# Mutating a minibinder against flagellar protein FlgN

The target is flagellar protein FlgN from an unclassified Bacteriovorax.

Target sequence: MKVFENIMQHLDLLEALTNASQGLLAAAQNGKVDLVDQIIDNRERLINIIRKVQTNVEEEIAKFDLKTVTPEHIQIFKTWSQEVNQIVYVNDKLDIETTEILTNQKEQTTQEIASVFKNRQSFKGYDLSNVKK

Starting binder sequence: MDEAERQIKIFEEEIEKLEKEVEDNPDDEELKEDLEFLKKKLKKVKKDNRYIKLIERIRKYKTFKGLGFPAFKLLKKKFGIDDD

Predicted structure:
């Protein structure tokens, strides 16, 4: 039936999303900022496809004939829903870790500039944090 | 305009002012050093802004509706299935 094929396609795309999110984390860990940017672009396109396929699956389930539905059909739909939520949760955790890494890399660079500022400022009072007057 | 872009514009304006002061006072080596330092700082601020924008794009995933919770709601409504 078409709904079960679309469920399998949806889960395959979610696996690809997880692989992209793992690659994003690895790229951030290795300081490869251009690769991070590229993976974000690809992942955003993938998410748009996943959303469209999920809408199709939901529409097919909503139209599913209650008079012909079996316990096996219900178990498949329940398993699908559980796997979707688990994959979303895993990807959310991966993204939290990635953003923590990127935030730390930003903060490390700021400390290097503060050191240069102290060495080069001849005490004339340039305060770069004071740009919000 | 976001806060980082506003800060960049302020730095660019201050650098422009200092460039004019250096032209007017070509023997003042301290002005020249201050100008070079502000230019290096602006380059760093621009790099930090790139990191901030990448983080914002990653977090965009959390705001996408339709991945996860709608699937549970549909199954509960249609079949009376409880989610774990």
């Amino acid at each position: 039936m078409k709904v079960f094929e679309n469920i399998m396609q949806h889960l395959d795309l979610l696996e690809a999303l997880t692989n992209a999110s793992q690659g994003l984390l690895a790229a951030a860990q290795n300081g490869k900022v251009d690769l991070v940017d590229q993976i974000i672009d690809n992942r955003e396109r993938l998410i748009n496809i996943i959303r469209k396929v999920q809408t199709n699956v939901e529409e097919e389930i909503a139209k599913f004939d209650l008079k012909t539905v079996t316990p096996e059909h219900i178990q498949i739909f329940k398993t699908w829903s559980q796997e979707v939520n688990q994959i979303v949760y895993v990807n959310d955790k991966l993204d939290i870790e990635t953003t923590e890494i990127l935030t730390n890399q930003k903060e490390q660079t700021t400390q290097e500039i503060a050191s240069v500022f102290k060495n080069r400022q001849s005490f004339k009072g340039y305060d770069l944090s004071n740009v919000k007057k | 305009m976001d806060e980082a872009e506003r800060q960049i514009k302020i730095f660019e304006e201050e650098i422009e002012k200092l460039e004019k002061e250096v032209e007017d006072n070509p023997d003042d080596e301290e002005l020249k050093e201050d100008l070079e330092f502000l230019k290096k700082k602006l380059k760093k601020v621009k790099k930090d802004n790139r990191y901030i924008k990448l983080i914002e794009r990653i977090r965009k995933y959390k705001t996408f509706k339709g991945l996860g919770f709608p699937a549970f709601k549909l199954l509960k409504k249609k079949f009376g299935i409880d989610d774990d």

All structures and effects on binding described here come from computational prediction, not from experiment.

## Glutamate in place of Lys40, arginine in place of Asp48

With these mutations in the binder, predicted binding improves. Asp48 lies against target Lys106 and hydrogen-bonds to Thr110; the longer arginine instead packs along Thr109, Thr110 and Ile113. Position 40 makes no steady contact either way, so arginine is the likelier cause, though it is not tested alone. Both mutations are carried forward.

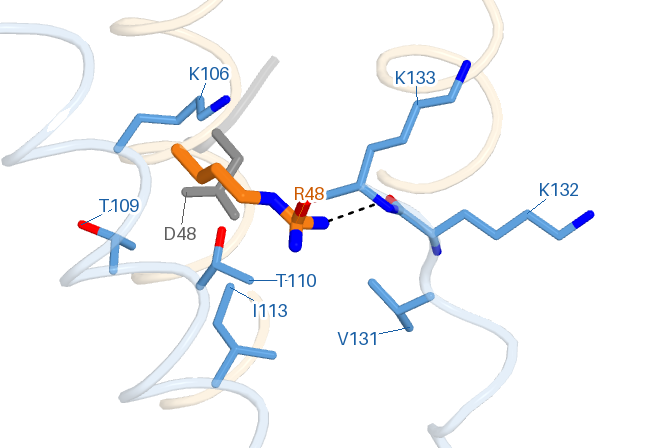
Arginine (orange) in place of Asp48 (gray), with target residues (blue) including Lys106, Thr109, Thr110 and Ile113. Each close-up shows one of several predicted models, with close polar atoms joined by dashes; the text follows the consensus of the predictions, so the two can differ.

## Phenylalanine in place of Leu18 and Leu74

This candidate is predicted to be affinity-neutral relative to the best design so far. Position 18 stays clear of the target, and Phe74 covers the same target residues as leucine: Glu58, Ile61 and Ala62. Neither mutation is kept.

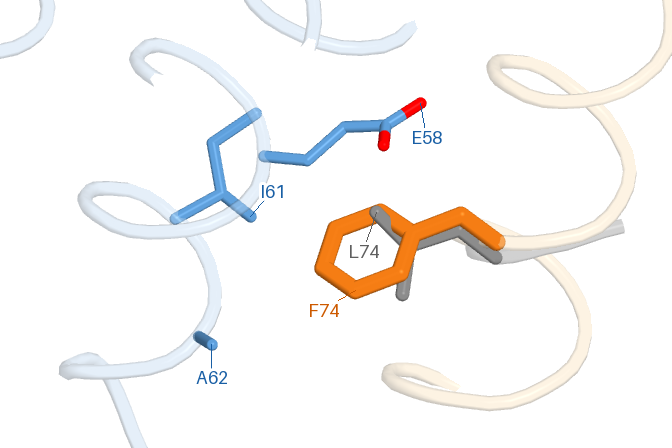
Phenylalanine in place of Leu74, with target Glu58, Ile61 and Ala62.

## Tyrosine in place of Lys62

The Tyr62 binder is predicted to grip more tightly. Lysine only grazes target Asp92, whereas tyrosine packs against Leu17, Ile47 and Asn91 and hydrogen-bonds to Asp95 and the Asn91 backbone. A ring tipped with a hydroxyl seems to suit this partly hydrophobic, partly polar site. The binder also shifts, bringing its Phe11 onto target Thr110, Ile113 and Phe117. This becomes the best design so far.

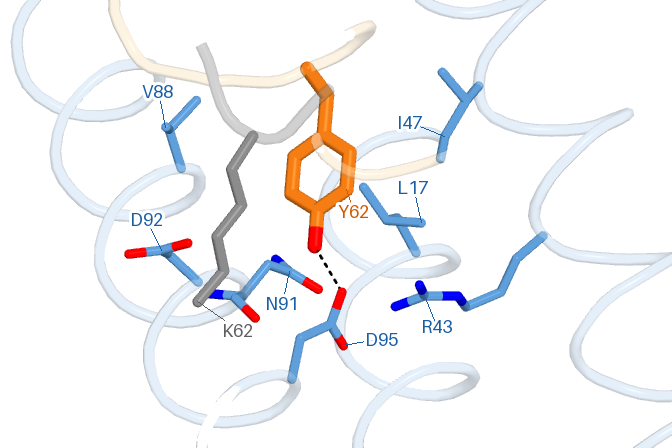
Tyrosine in place of Lys62, old binder overlaid on the new pose, with target Leu17, Ile47, Asn91 and Asp95.

## Leucine in place of Phe64, valine in place of Ala71

Predicted binding holds with this pair. Leu64 loses phenylalanine's contact with target Asn85, while Val71 adds Gln54 to alanine's partners, Trp80 and Ser81. The effects may cancel, or each may be small. The candidate is set aside.

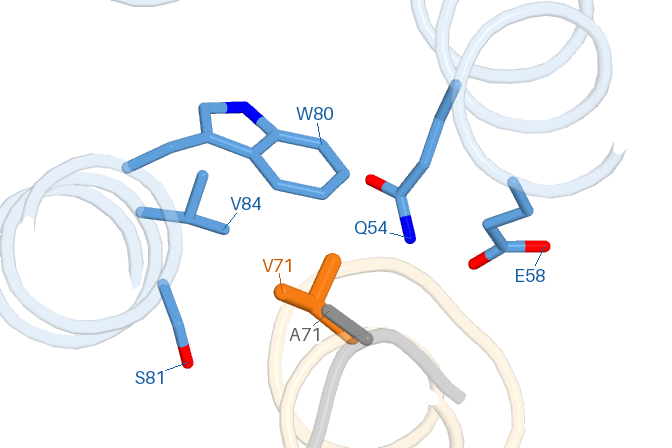
Valine in place of Ala71, with target Gln54, Trp80 and Ser81.

## Valine in place of Phe64

This mutation is modelled as affinity-neutral and is not kept. Valine gives up target Asn85 and merely brushes Val88, suggesting that the ring contributes little.

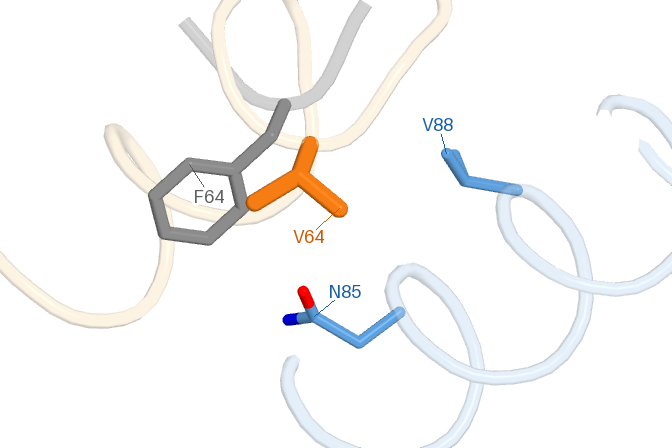
Valine in place of Phe64, with target Asn85 and Val88.

## Proline in place of Tyr61

The Pro61 binder is predicted to grip less tightly and is dropped. Tyrosine rests on target Arg51, proline on Ile47. The binder shifts, and its Phe11 leaves target Thr110, Ile113 and Phe117. Proline lacks a backbone amide hydrogen and may distort the binder's second helix, where it sits.

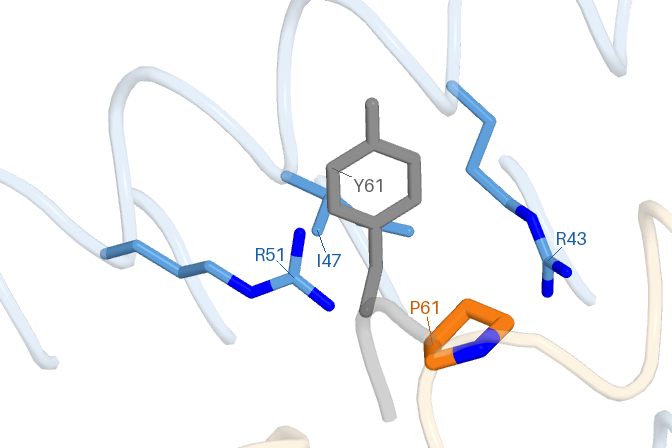
Proline in place of Tyr61, old binder overlaid on the new pose, with target Ile47 and Arg51.

## Glutamine in place of Leu18, serine in place of Tyr62

Predicted binding worsens, and the pair is discarded. Leu18, which meets target Arg120 in the current pose, loses that contact as glutamine. Serine keeps a hydroxyl but appears too short for tyrosine's packing and hydrogen bonds, only skimming target Arg51 and Asp92. The pose shifts, and either mutation could contribute.

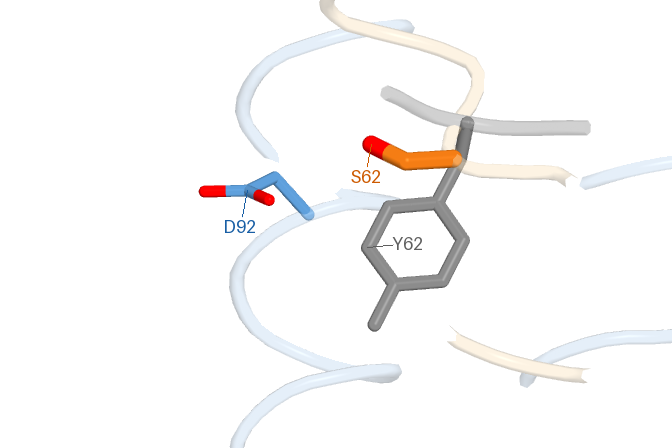
Serine in place of Tyr62, old binder overlaid on the new pose, with target Asp92.

## Aspartate in place of Glu56, arginine in place of Tyr62

This candidate is computed to be affinity-reducing and is not kept. Position 56 loses only a glancing contact with target Thr99. Arg62 forms a salt bridge with target Asp92 and lies against Asp95 and Ile96, but abandons Leu17, Ile47 and Asn91 as the pose shifts. Charge pairing probably cannot replace tyrosine's fit, although the mutations are not separated.

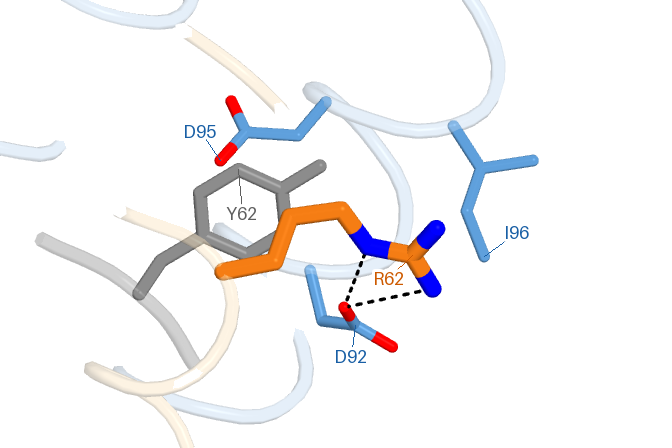
Arginine in place of Tyr62, old binder overlaid on the new pose, with target Asp92, Asp95 and Ile96.

## Methionine in place of Arg59

The Met59 binder has a weaker predicted grip and is dropped. Arginine forms a salt bridge with target Asp92 and packs against Asp95; uncharged methionine just grazes Thr99. The pose shifts, dislodging binder Phe11. Positive charge here apparently helps hold the binder against this acidic patch.

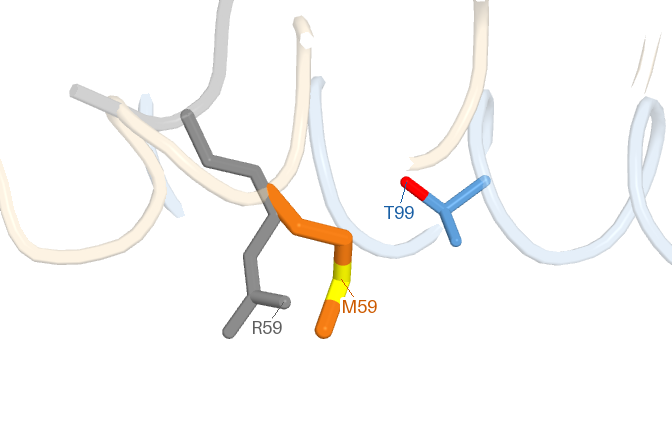
Methionine in place of Arg59, old binder overlaid on the new pose, with target Thr99.

## Methionine in place of Glu14, glycine in place of Pro70

Binding is expected to stay about the same. Methionine rests on target Phe117 just as glutamate does, and position 70 remains barely in reach of target Gln54 and Glu58. The best design so far stands.

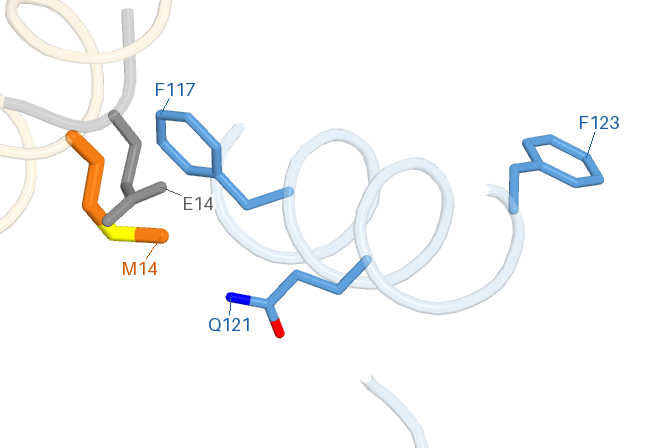
Methionine in place of Glu14, with target Phe117, Gln121 and Phe123.

## Lysine in place of Phe11

The prediction for this mutation is reduced affinity, so phenylalanine stays. Its ring covers target Thr110, Ile113 and Phe117, a largely hydrophobic surface where lysine finds no steady contact. The binder shifts, and its Glu14, Leu18 and Glu21 also lose contacts, suggesting that the ring anchors the first helix.

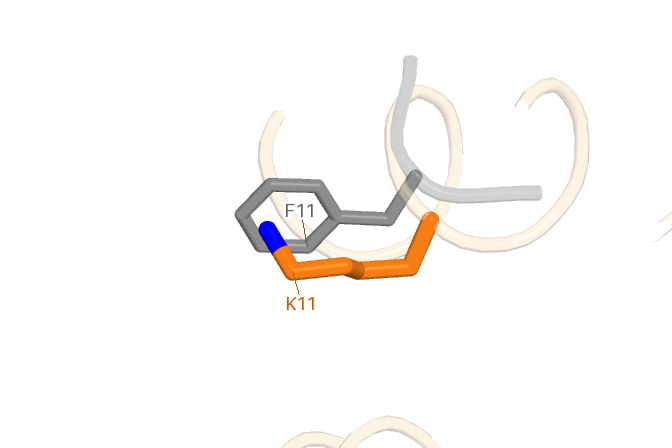
Lysine in place of Phe11, old binder overlaid on the new pose, with no target residue near enough to draw.

## Leucine in place of Ile55, tyrosine in place of Phe72

This form is predicted to grip about as tightly and is not adopted. Position 55 trades target Leu24, Ile40 and Asp95 for Thr98, while either ring at 72 only brushes target Ser81. The contacts do not explain why this repacking costs so little.

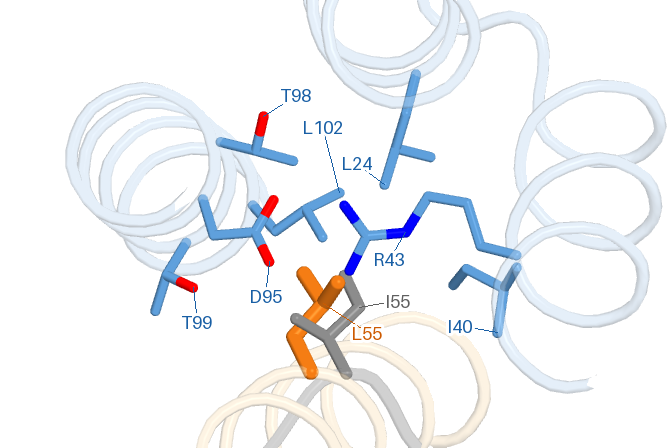
Leucine in place of Ile55, with target Leu24, Ile40, Asp95 and Thr98.

## Valine in place of Ala71

With valine introduced alone, predicted binding improves. Its branched side chain keeps target Trp80 and Ser81 and reaches Gln54, plausibly filling space that alanine leaves empty. Nearby, binder Leu75 gains target Ile61, and binder Lys78 gains target Phe64. Leu64 may have masked the benefit earlier, although valine at 64 was neutral. Val71 is carried forward.

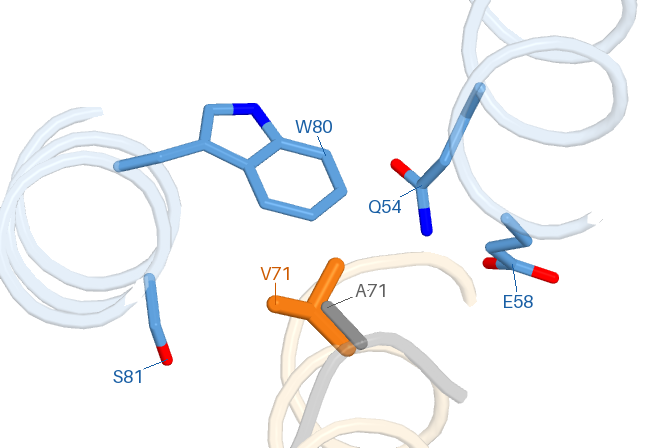
Valine in place of Ala71, with target Gln54, Glu58, Trp80 and Ser81.

## Leucine in place of Ile81

This loop mutation is modelled as affinity-neutral and is not kept. Both side chains lie against target Ile74 and Lys78, so the position of the branch seems unimportant.

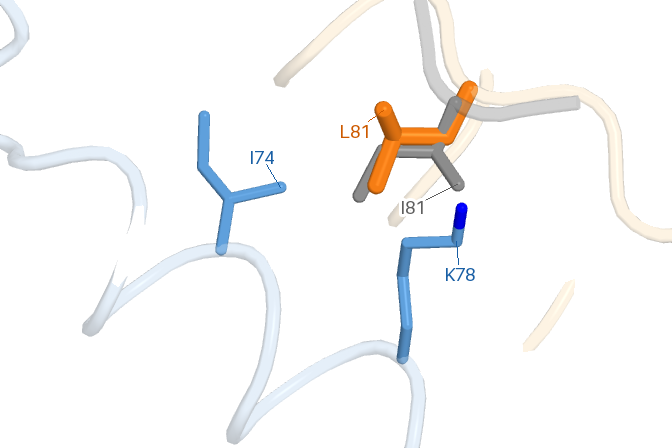
Leucine in place of Ile81, with target Ile74 and Lys78.

## Leucine in place of Phe37, aspartate in place of Leu42

This candidate is predicted to grip less tightly and is discarded. The smaller Leu37 loses target Val116, and charged Asp42 scarcely reaches target Ile113, which leucine packs against. Both mutations strip hydrophobic contact, and their shares of the loss are unknown.

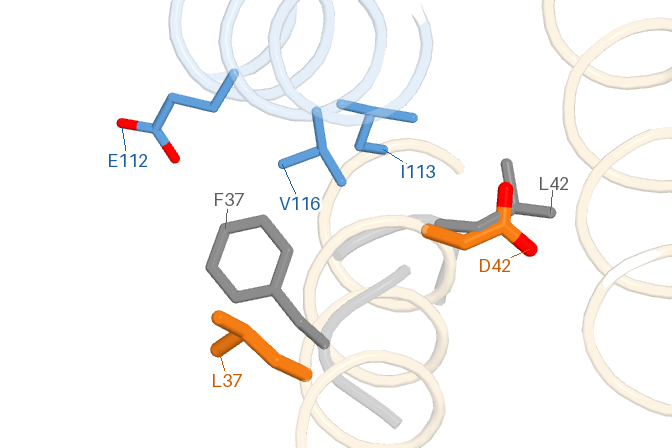
Leucine in place of Phe37 and aspartate in place of Leu42, with target Glu112, Ile113 and Val116.

## Leucine in place of Lys78

Predicted binding worsens sharply, so lysine stays. It hydrogen-bonds to the backbone of target Ala62 and Phe64 while packing against those residues and Leu66. Leucine touches Ile61 and Ala62, but its side chain cannot donate hydrogen bonds. The pose shifts, and even the distant binder Phe11 loses its contacts. Lysine's amino group probably secures the binder by capping carbonyls at the end of a target helix.

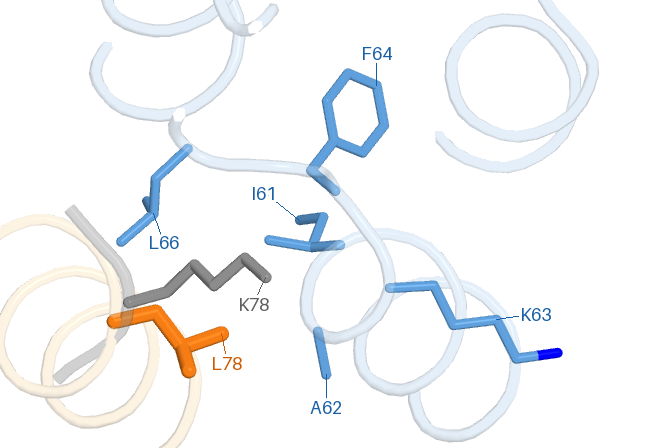
Leucine in place of Lys78, with target Ile61, Ala62, Phe64 and Leu66.

## Asparagine in place of Asp82

This mutation is computed to be affinity-neutral and is not kept. Aspartate only grazes target Lys78 and asparagine makes no steady contact, so the charge seems dispensable.

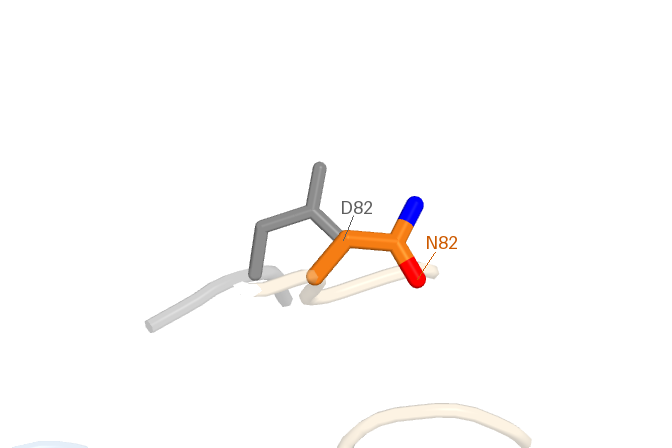
Asparagine in place of Asp82, with no target residue near enough to draw.

## What the predictions favor against FlgN

The best design overall carries Glu40, Arg48, Tyr62 and Val71. Its predicted binding is far better than that of the starting design, and its interface is modelled with confidence.

Final binder sequence: MDEAERQIKIFEEEIEKLEKEVEDNPDDEELKEDLEFLKEKLKKVKKRNRYIKLIERIRKYYTFKGLGFPVFKLLKKKFGIDDD

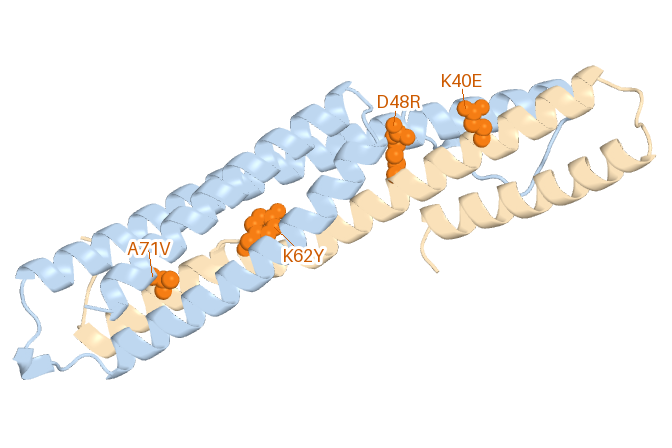
The final complex, with the target pale blue, the binder pale orange and mutated side chains as orange spheres.

The predictions favor hydrophobic cover for target Ile113, Val116 and Phe117, supplied by binder Phe11 and probably by Phe37 and Leu42. Binder Arg48, introduced together with Glu40, ends up beside target Gln105 and Lys106.

In the middle of the interface, they favor tyrosine at binder position 62, bridging target Leu17 and Ile47 to Asn91 and Asp95, and arginine at 59 to pair with target Asp92. On the binder's third helix, they favor valine at 71 beside target Trp80, and especially lysine at 78, a long hydrogen-bond donor that reaches the target backbone.

Binder positions 14, 55, 64, 70, 72, 74, 81 and 82 appear to tolerate the replacements tried. The predictions argue against proline at 61, charge on the hydrophobic anchors, and hydrophobic replacements for Arg59 or Lys78.